Designing a nanobody against acylphosphatase

The target was acylphosphatase: MRDEGTRRVRVLVSGQVQGVFFRATCAHEAEDAGVSGWVRNRSDGRVEAVFEGRPPAVAHMVAWMRHGPPEARVDAVAVSEEPAVEEPAAEAAPGGRSPSRPGTRAASEPAAGAHGFVVLR

The starting nanobody, numbered sequentially along its chain, was: QVQLQESGGGLVQAGGSLRLSCAASGNVSSDMTMGWYRQAPGKEREFVAGIVRRYTEYADSVKGRFTISRDNAKNTVYLQMNSLKPEDTAVYYCAAGESYSREVYWGQGTQVTVSS

Backbone model:
Amino acid sequence: MRDEGTRRVRVLVSGQVQGVFFRATCAHEAEDAGVSGWVRNRSDGRVEAVFEGRPPAVAHMVAWMRHGPPEARVDAVAVSEEPAVEEPAAEAAPGGRSPSRPGTRAASEPAAGAHGFVVLR
Amino acid sequence: QVQLQESGGGLVQAGGSLRLSCAASGNVSSDMTMGWYRQAPGKEREFVAGIVRRYTEYADSVKGRFTISRDNAKNTVYLQMNSLKPEDTAVYYCAAGESYSREVYWGQGTQVTVSS
Repeated sequence: MRDEGTRRVRVLVSGQVQGVFFRATCAHEAEDAGVSGWVRNRSDGRVEAVFEGRPPAVAHMVAWMRHGPPEARVDAVAVSEEPAVEEPAAEAAPGGRSPSRPGTRAASEPAAGAHGFVVLR
Repeated sequence: QVQLQESGGGLVQAGGSLRLSCAASGNVSSDMTMGWYRQAPGKEREFVAGIVRRYTEYADSVKGRFTISRDNAKNTVYLQMNSLKPEDTAVYYCAAGESYSREVYWGQGTQVTVSS
């Protein structure tokens, strides 16, 4: 193992993805994978997540998002790479410092700097 | 194989409360998600609430009125239903899901009837 760097991605999934236990299940998978970030339901019916961590763990989460929980039907997945957060994980802002382009953000990113994965509204 | 047994349903007046229980037995994994769905007569089954580890999720129609919780020692999940409304009338099903295998296990259901 050596420092393989930190990868950060934003993932948007479409389909029957809200009202199917997606967010909590995503958070569980992220915690098990050791991935920081967040997940939320968007007003347009999509689920949006940001994953940050070791590249293999982030890849696992992207793969999981293509299927979601057994109750979901994922019709489409959009993945965008973002610059990783530079601060230490214990004090880092897990939502990152490089926001998405203005047209792709409905609300301000979470400001919390602690480890872990959070479910947003 | 996982078996789920619901209990706690019944008849209650609008504004009242009920607590449902779902006991899981068999090859229960710590990674399984557990939750509640409901089906009203003539309607499709819908998600109500779910829990995995410290994470919970609620349908918008029940948020603020229902609370899901888990007793890990008993492999039992509870649904506390407050401020019940006639539209909450349904058969409530406990479900357990395993992400890796994509298996979903279902209980037989418990009737909740909310009279106006």

All structures and binding effects here came from computation rather than measurement.

The first design combined M34E, G50S and S99G, and predicted affinity went down sharply. The binder's M34 and G50 had only grazed target F21, while its S99 had hydrogen-bonded to target E29. The mutant could not be placed reliably on the target, and no single mutation could be blamed. The starting nanobody remained the current lead.

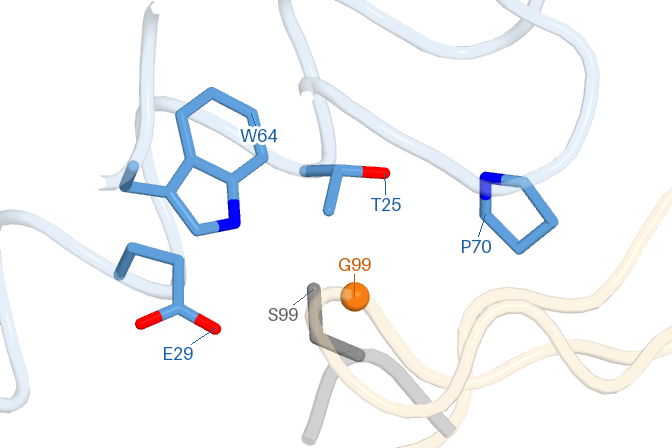
S99G is shown with the old side chain gray, the new one orange, and target T25, E29, W64 and P70 blue. In every panel, a dashed line is a polar contact in that particular model; only those that persist from model to model count as bonds in the text.

Y55K, in CDR2, was predicted to be affinity-reducing. The tyrosine had lain against target A24, A27, H28 and E31 and hydrogen-bonded to E31. Lysine formed a salt bridge with E31 but packed only against the alanines. Despite some new contacts elsewhere, a charge pair apparently could not replace a ring covering this helix, and Y55 stayed.

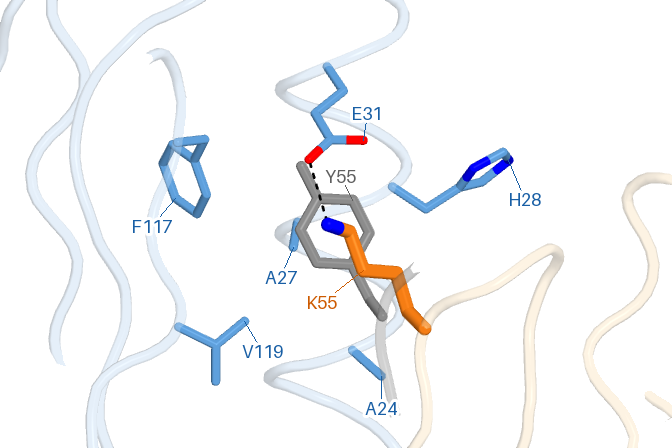
Y55K is shown with target A24, A27, H28, E31, F117 and V119.

With G97F, in CDR3, the modelled interaction was favoured. Glycine had made no lasting contact, whereas phenylalanine reached target F21, T25, P69 and P70, probably filling a largely nonpolar gap. The binder's framework R45 also gained a salt bridge to target E71. This design became the current lead.

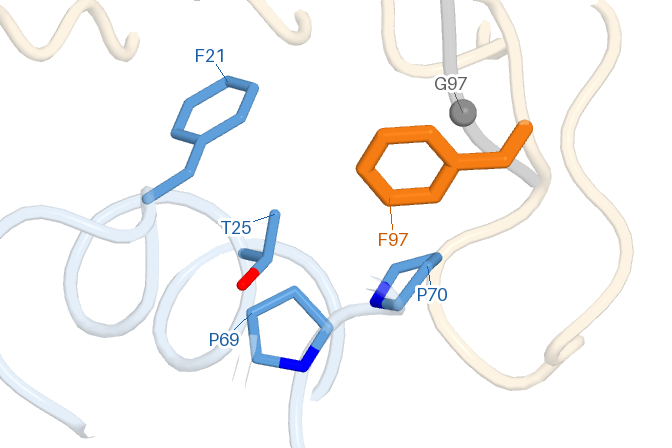
G97F is shown with target F21, T25, P69 and P70.

V52G, Y55P and E57D were tried together, and predicted binding dropped steeply. In the binder's CDR2, V52 had touched target A24 and H28, Y55 had covered the same helix, and E57 had bonded to target R23 and the nearby backbone. No dependable complex emerged, plausibly because the mutations removed packing surface and shortened the acid's reach. None was kept.

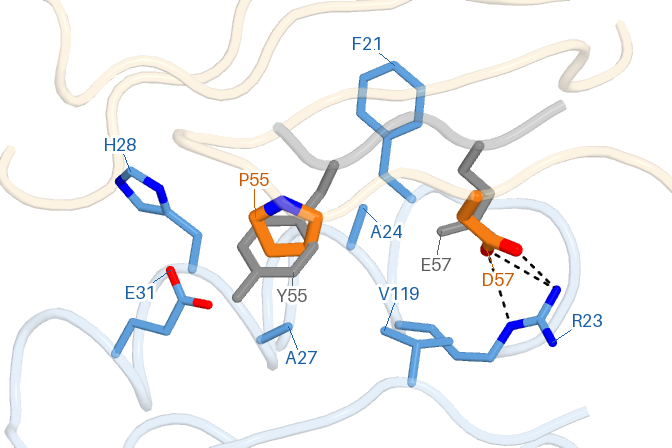
Y55P and E57D are shown with target F21, R23, A24, A27, H28, E31 and V119.

The R54K form was predicted to perform on a par with the current lead. Arginine had made a salt bridge to target E31, while lysine held no steady contact. That bridge therefore seemed to contribute little, and the mutation was not adopted.

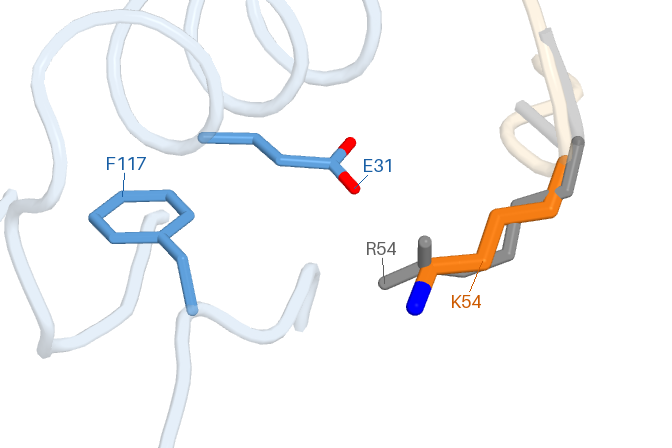
R54K is shown with target E31 and F117.

Under Y55F, Y100N and V104A, computed affinity held steady. The binder's F55 preserved the ring's packing without the hydrogen bond to target E31. Its N100 only brushed target E29 and W64, where tyrosine had packed, and its A104 lost touch with target P70. These contacts appeared dispensable, although opposing effects could have cancelled. The current lead was unchanged.

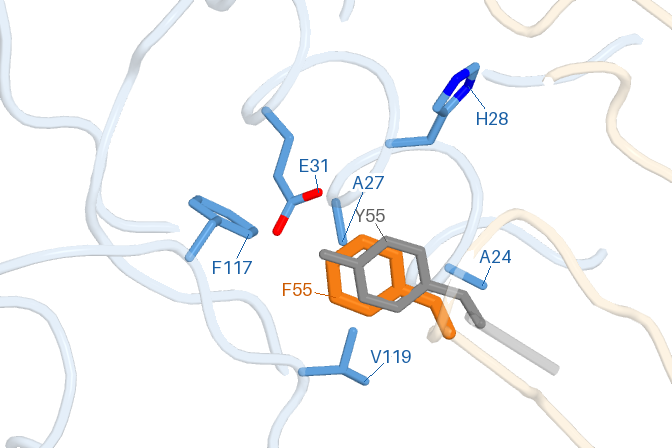
Y55F is shown with target A24, A27, H28, E31, F117 and V119.

E57Y was predicted to be strongly affinity-reducing. The glutamate had rested on target F21, formed a salt bridge with R23, and hydrogen-bonded to the backbone of R23 and A24. A carboxylate suits the exposed backbone NH groups near the start of a helix, and a bulky, neutral tyrosine presumably could not take over that role. The mutant found no convincing binding position and was discarded.

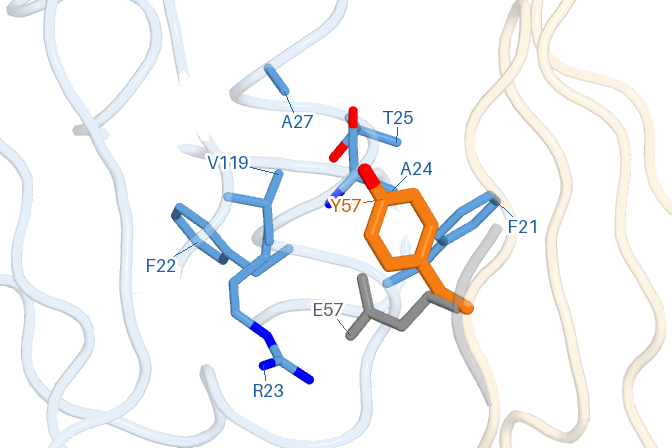
E57Y is laid onto the earlier design's pose, with target F21, F22, R23, A24, T25, A27 and V119.

With Y55W, the computed interaction was favoured. Tryptophan covered the same target residues as tyrosine, A24, A27, H28, E31 and V119, without the hydrogen bond to E31. Its broader ring may have fitted this patch more fully, though contacts also shifted elsewhere, including a new hydrogen bond from binder D31 to target H28. W55 joined F97 in the current lead.

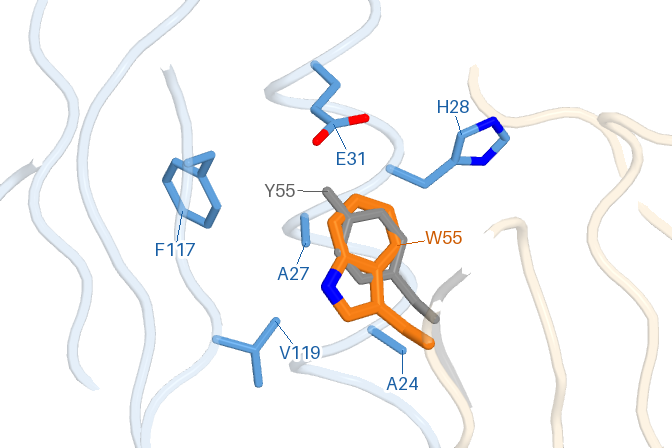
Y55W is shown with target A24, A27, H28, E31, F117 and V119.

D31R, S99T and E103V were tried next, and modelled binding rose. In CDR1, arginine turned a like-charge encounter with target D32 into a salt bridge. In CDR3, threonine traded serine's hydrogen bond to target D32 for packing against T25 and H28, a hydrogen bond to E29 and a backbone hydrogen bond with W64. Binder position 103 made no persistent contact in either form. The first two mutations were the likelier contributors, but none was isolated, and all three were carried forward.

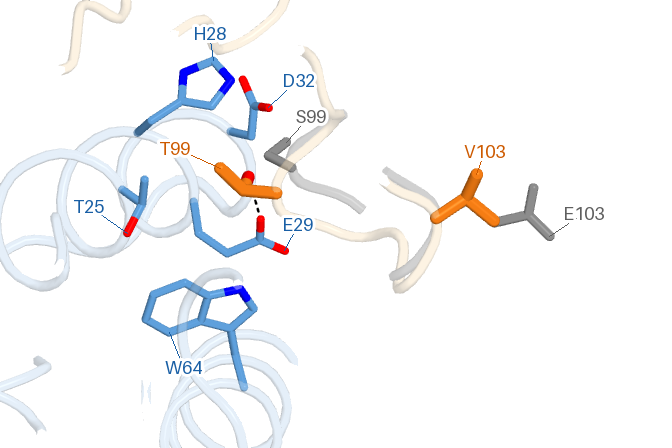
S99T and E103V are shown with target T25, H28, E29, D32 and W64.

The form with T99I and Y100E was predicted to perform worse than the current lead. Isoleucine lay against target T25, H28, E29 and W64 but lost threonine's hydrogen bonds. Binder E100 gave up a backbone hydrogen bond to target E29 and brought a negative charge close to it. Either change could have suited this acidic spot poorly, and both were dropped.

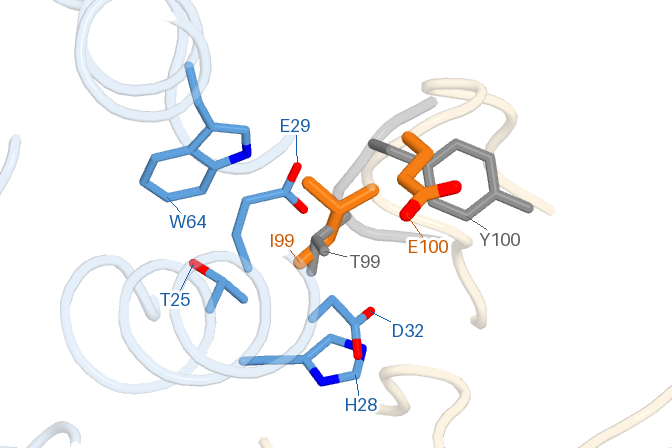
T99I and Y100E are shown with target T25, H28, E29, D32 and W64.

Under T33P and V52K, expected affinity went down sharply. Both original binder residues had touched target F21, and the valine had also met target A24 and H28. Proline may have distorted CDR1, or lysine may have pushed a long, charged chain into a snug site. With no trustworthy complex to inspect, the cause stayed open, and neither was kept.

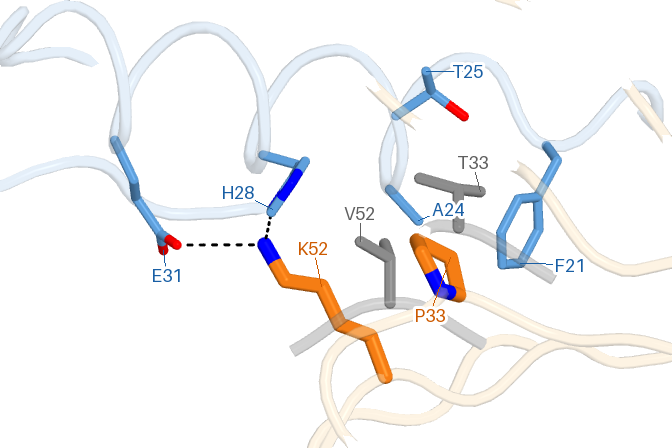
V52K and T33P are shown with target F21, A24, T25, H28 and E31.

The combination of W55V, E57F and R102V was computed to be severely affinity-reducing. It removed the ring lying on the target helix, the carboxylate that held target R23, and the arginine that touched target H67. No credible binding arrangement remained, and the design was set aside. The result echoed E57Y, although E57F could not be singled out.

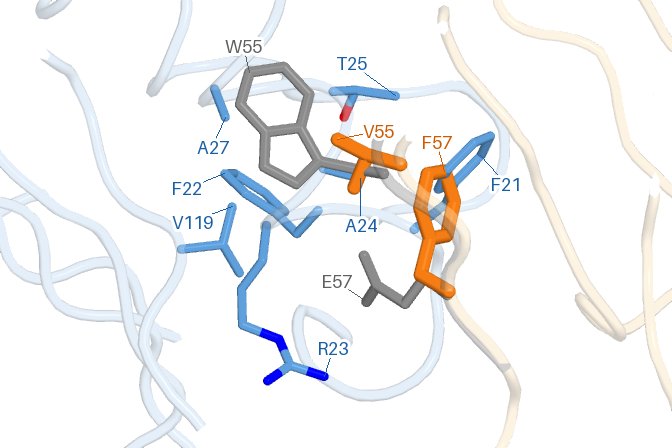
E57F and W55V are laid onto the earlier design's pose, with target F21, F22, R23, A24, T25, A27 and V119.

With T33A and Y100S, the predicted interaction was favoured. Binder A33 still touched target F21, and binder S100 retained the backbone hydrogen bond to target E29, which evidently needed no aromatic side chain. These unchanged contacts did not explain the gain. Both mutations entered the current lead.

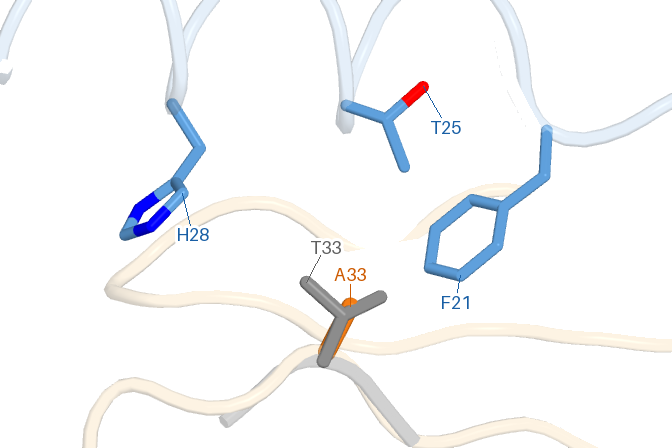
T33A is shown with target F21, T25 and H28.

R54W was tried, and modelled binding held steady. Tryptophan found no stable partner, and binder positions 53 and 54 both lost their salt bridges to target E31, while binder R53 gained a hydrogen bond to the backbone of target H28. As with R54K, pairing with E31 seemed to matter little. R54 was retained.

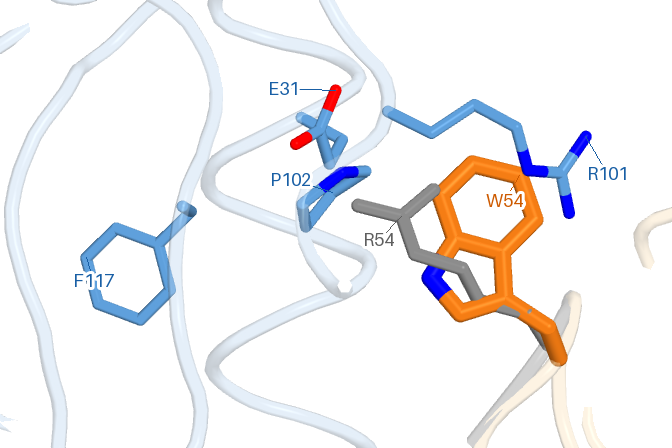
R54W is shown with target E31, R101, P102 and F117.

The form with W55V and E57Q was predicted to bind less well than the current lead. Valine reached only target A24 out of the broad patch that tryptophan had covered. Glutamine still touched target F21 and bonded to the backbone of A24, but lost both the salt bridge and the backbone bond to R23. Both losses plausibly mattered, and the pair was rejected.

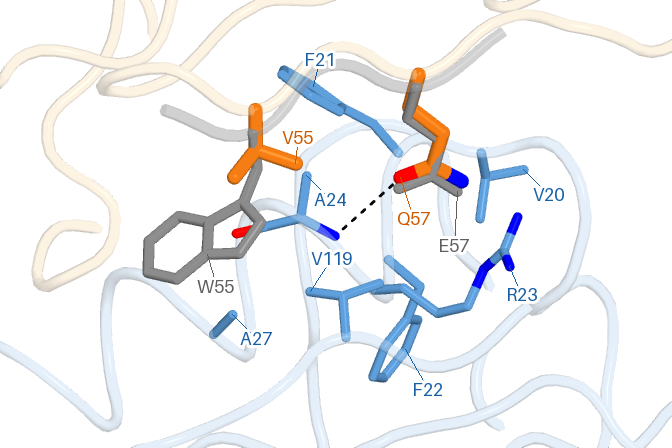
E57Q and W55V are shown with target V20, F21, F22, R23, A24, A27 and V119.

W55F with V103E was computed to be affinity-neutral. Phenylalanine covered the same target residues as tryptophan, binder position 103 stayed out of steady contact, and binder R54 gained a hydrogen bond to the backbone of target F117. This suggested that having an aromatic ring at binder position 55 mattered more than its exact size. The current lead stood.

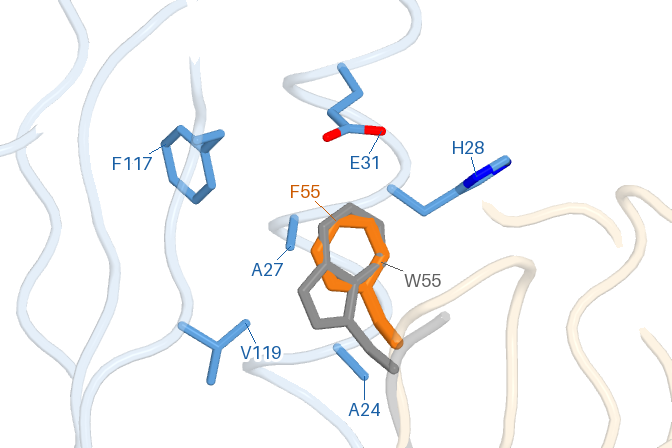
W55F is shown with target A24, A27, H28, E31, F117 and V119.

With A33F, the modelled interaction was strongly disfavoured. Phenylalanine touched target F21 as alanine had, but binder T99 lost its backbone hydrogen bond with target W64. That alone hardly explained so large a fall. The ring may have crowded a space that accommodated alanine or threonine, and A33 stayed.

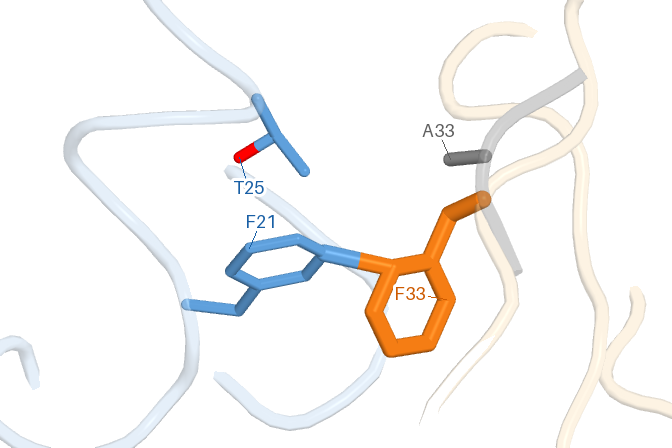
A33F is shown with target F21 and T25.

G50F was tried in CDR2, and predicted binding dropped steeply. Where glycine had scarcely reached target F21, phenylalanine pressed against it. Binder F47 lost contact with target V20, although binder E57 gained packing against target A24 and binder K63 was no longer near the like charge of target R23. These mixed changes gave no clear cause, but the added bulk may have shifted how the nanobody sat. G50 was kept.

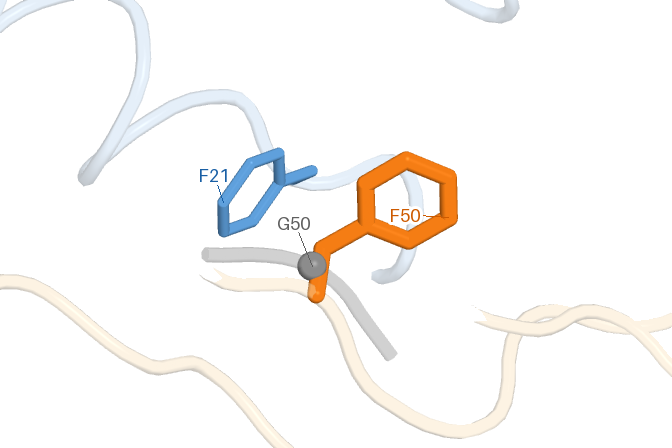
G50F is shown with target F21.

The best design overall carried D31R, T33A, Y55W, G97F, S99T, Y100S and E103V. It had a confidently modelled interface and was predicted to bind far better than the starting nanobody.

Its sequence was: QVQLQESGGGLVQAGGSLRLSCAASGNVSSRMAMGWYRQAPGKEREFVAGIVRRWTEYADSVKGRFTISRDNAKNTVYLQMNSLKPEDTAVYYCAAFETSSRVVYWGQGTQVTVSS

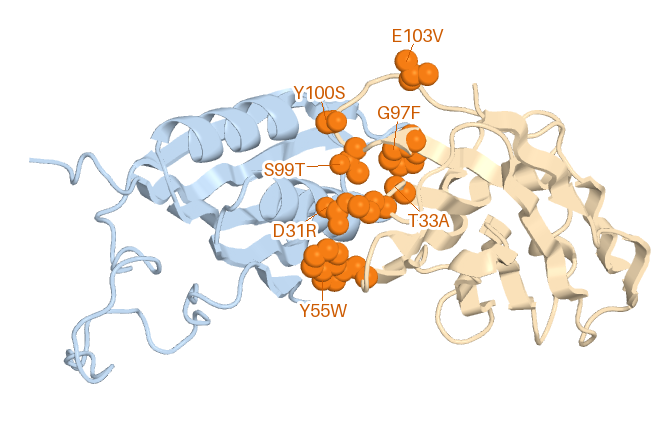
The whole final complex is shown with the target pale blue, the binder pale orange, and side chains that differ from the start as orange spheres.

Taken together, the predictions favoured a binder with an aromatic ring at 55 lying across target A24, A27, H28, E31 and V119, a glutamate at 57 holding target R23 and the adjacent backbone, and a phenylalanine at 97 against target F21, T25 and P70. Single mutations supported each of these. At binder position 55, tryptophan outperformed tyrosine, though a design with phenylalanine kept pace with it.

With less certainty, because they arrived together, the predictions favoured arginine at binder position 31 opposite target D32, and threonine at 99, which could both pack and hydrogen-bond near target E29. Around target F21 they preferred small binder residues, alanine at 33 and glycine at 50, with valine retained at 52. Binder position 54 tolerated change, as 103 and 104 appeared to, and 100 accepted serine or asparagine in combination with other mutations.

The predictions argued against bulk at binder positions 33 and 50, a nonaromatic residue at 55, and loss of the glutamate at 57. Prolines at 33 or 55, lysine at 52, and an acid at 100 facing target E29 also appeared in poorer designs, though always alongside other mutations.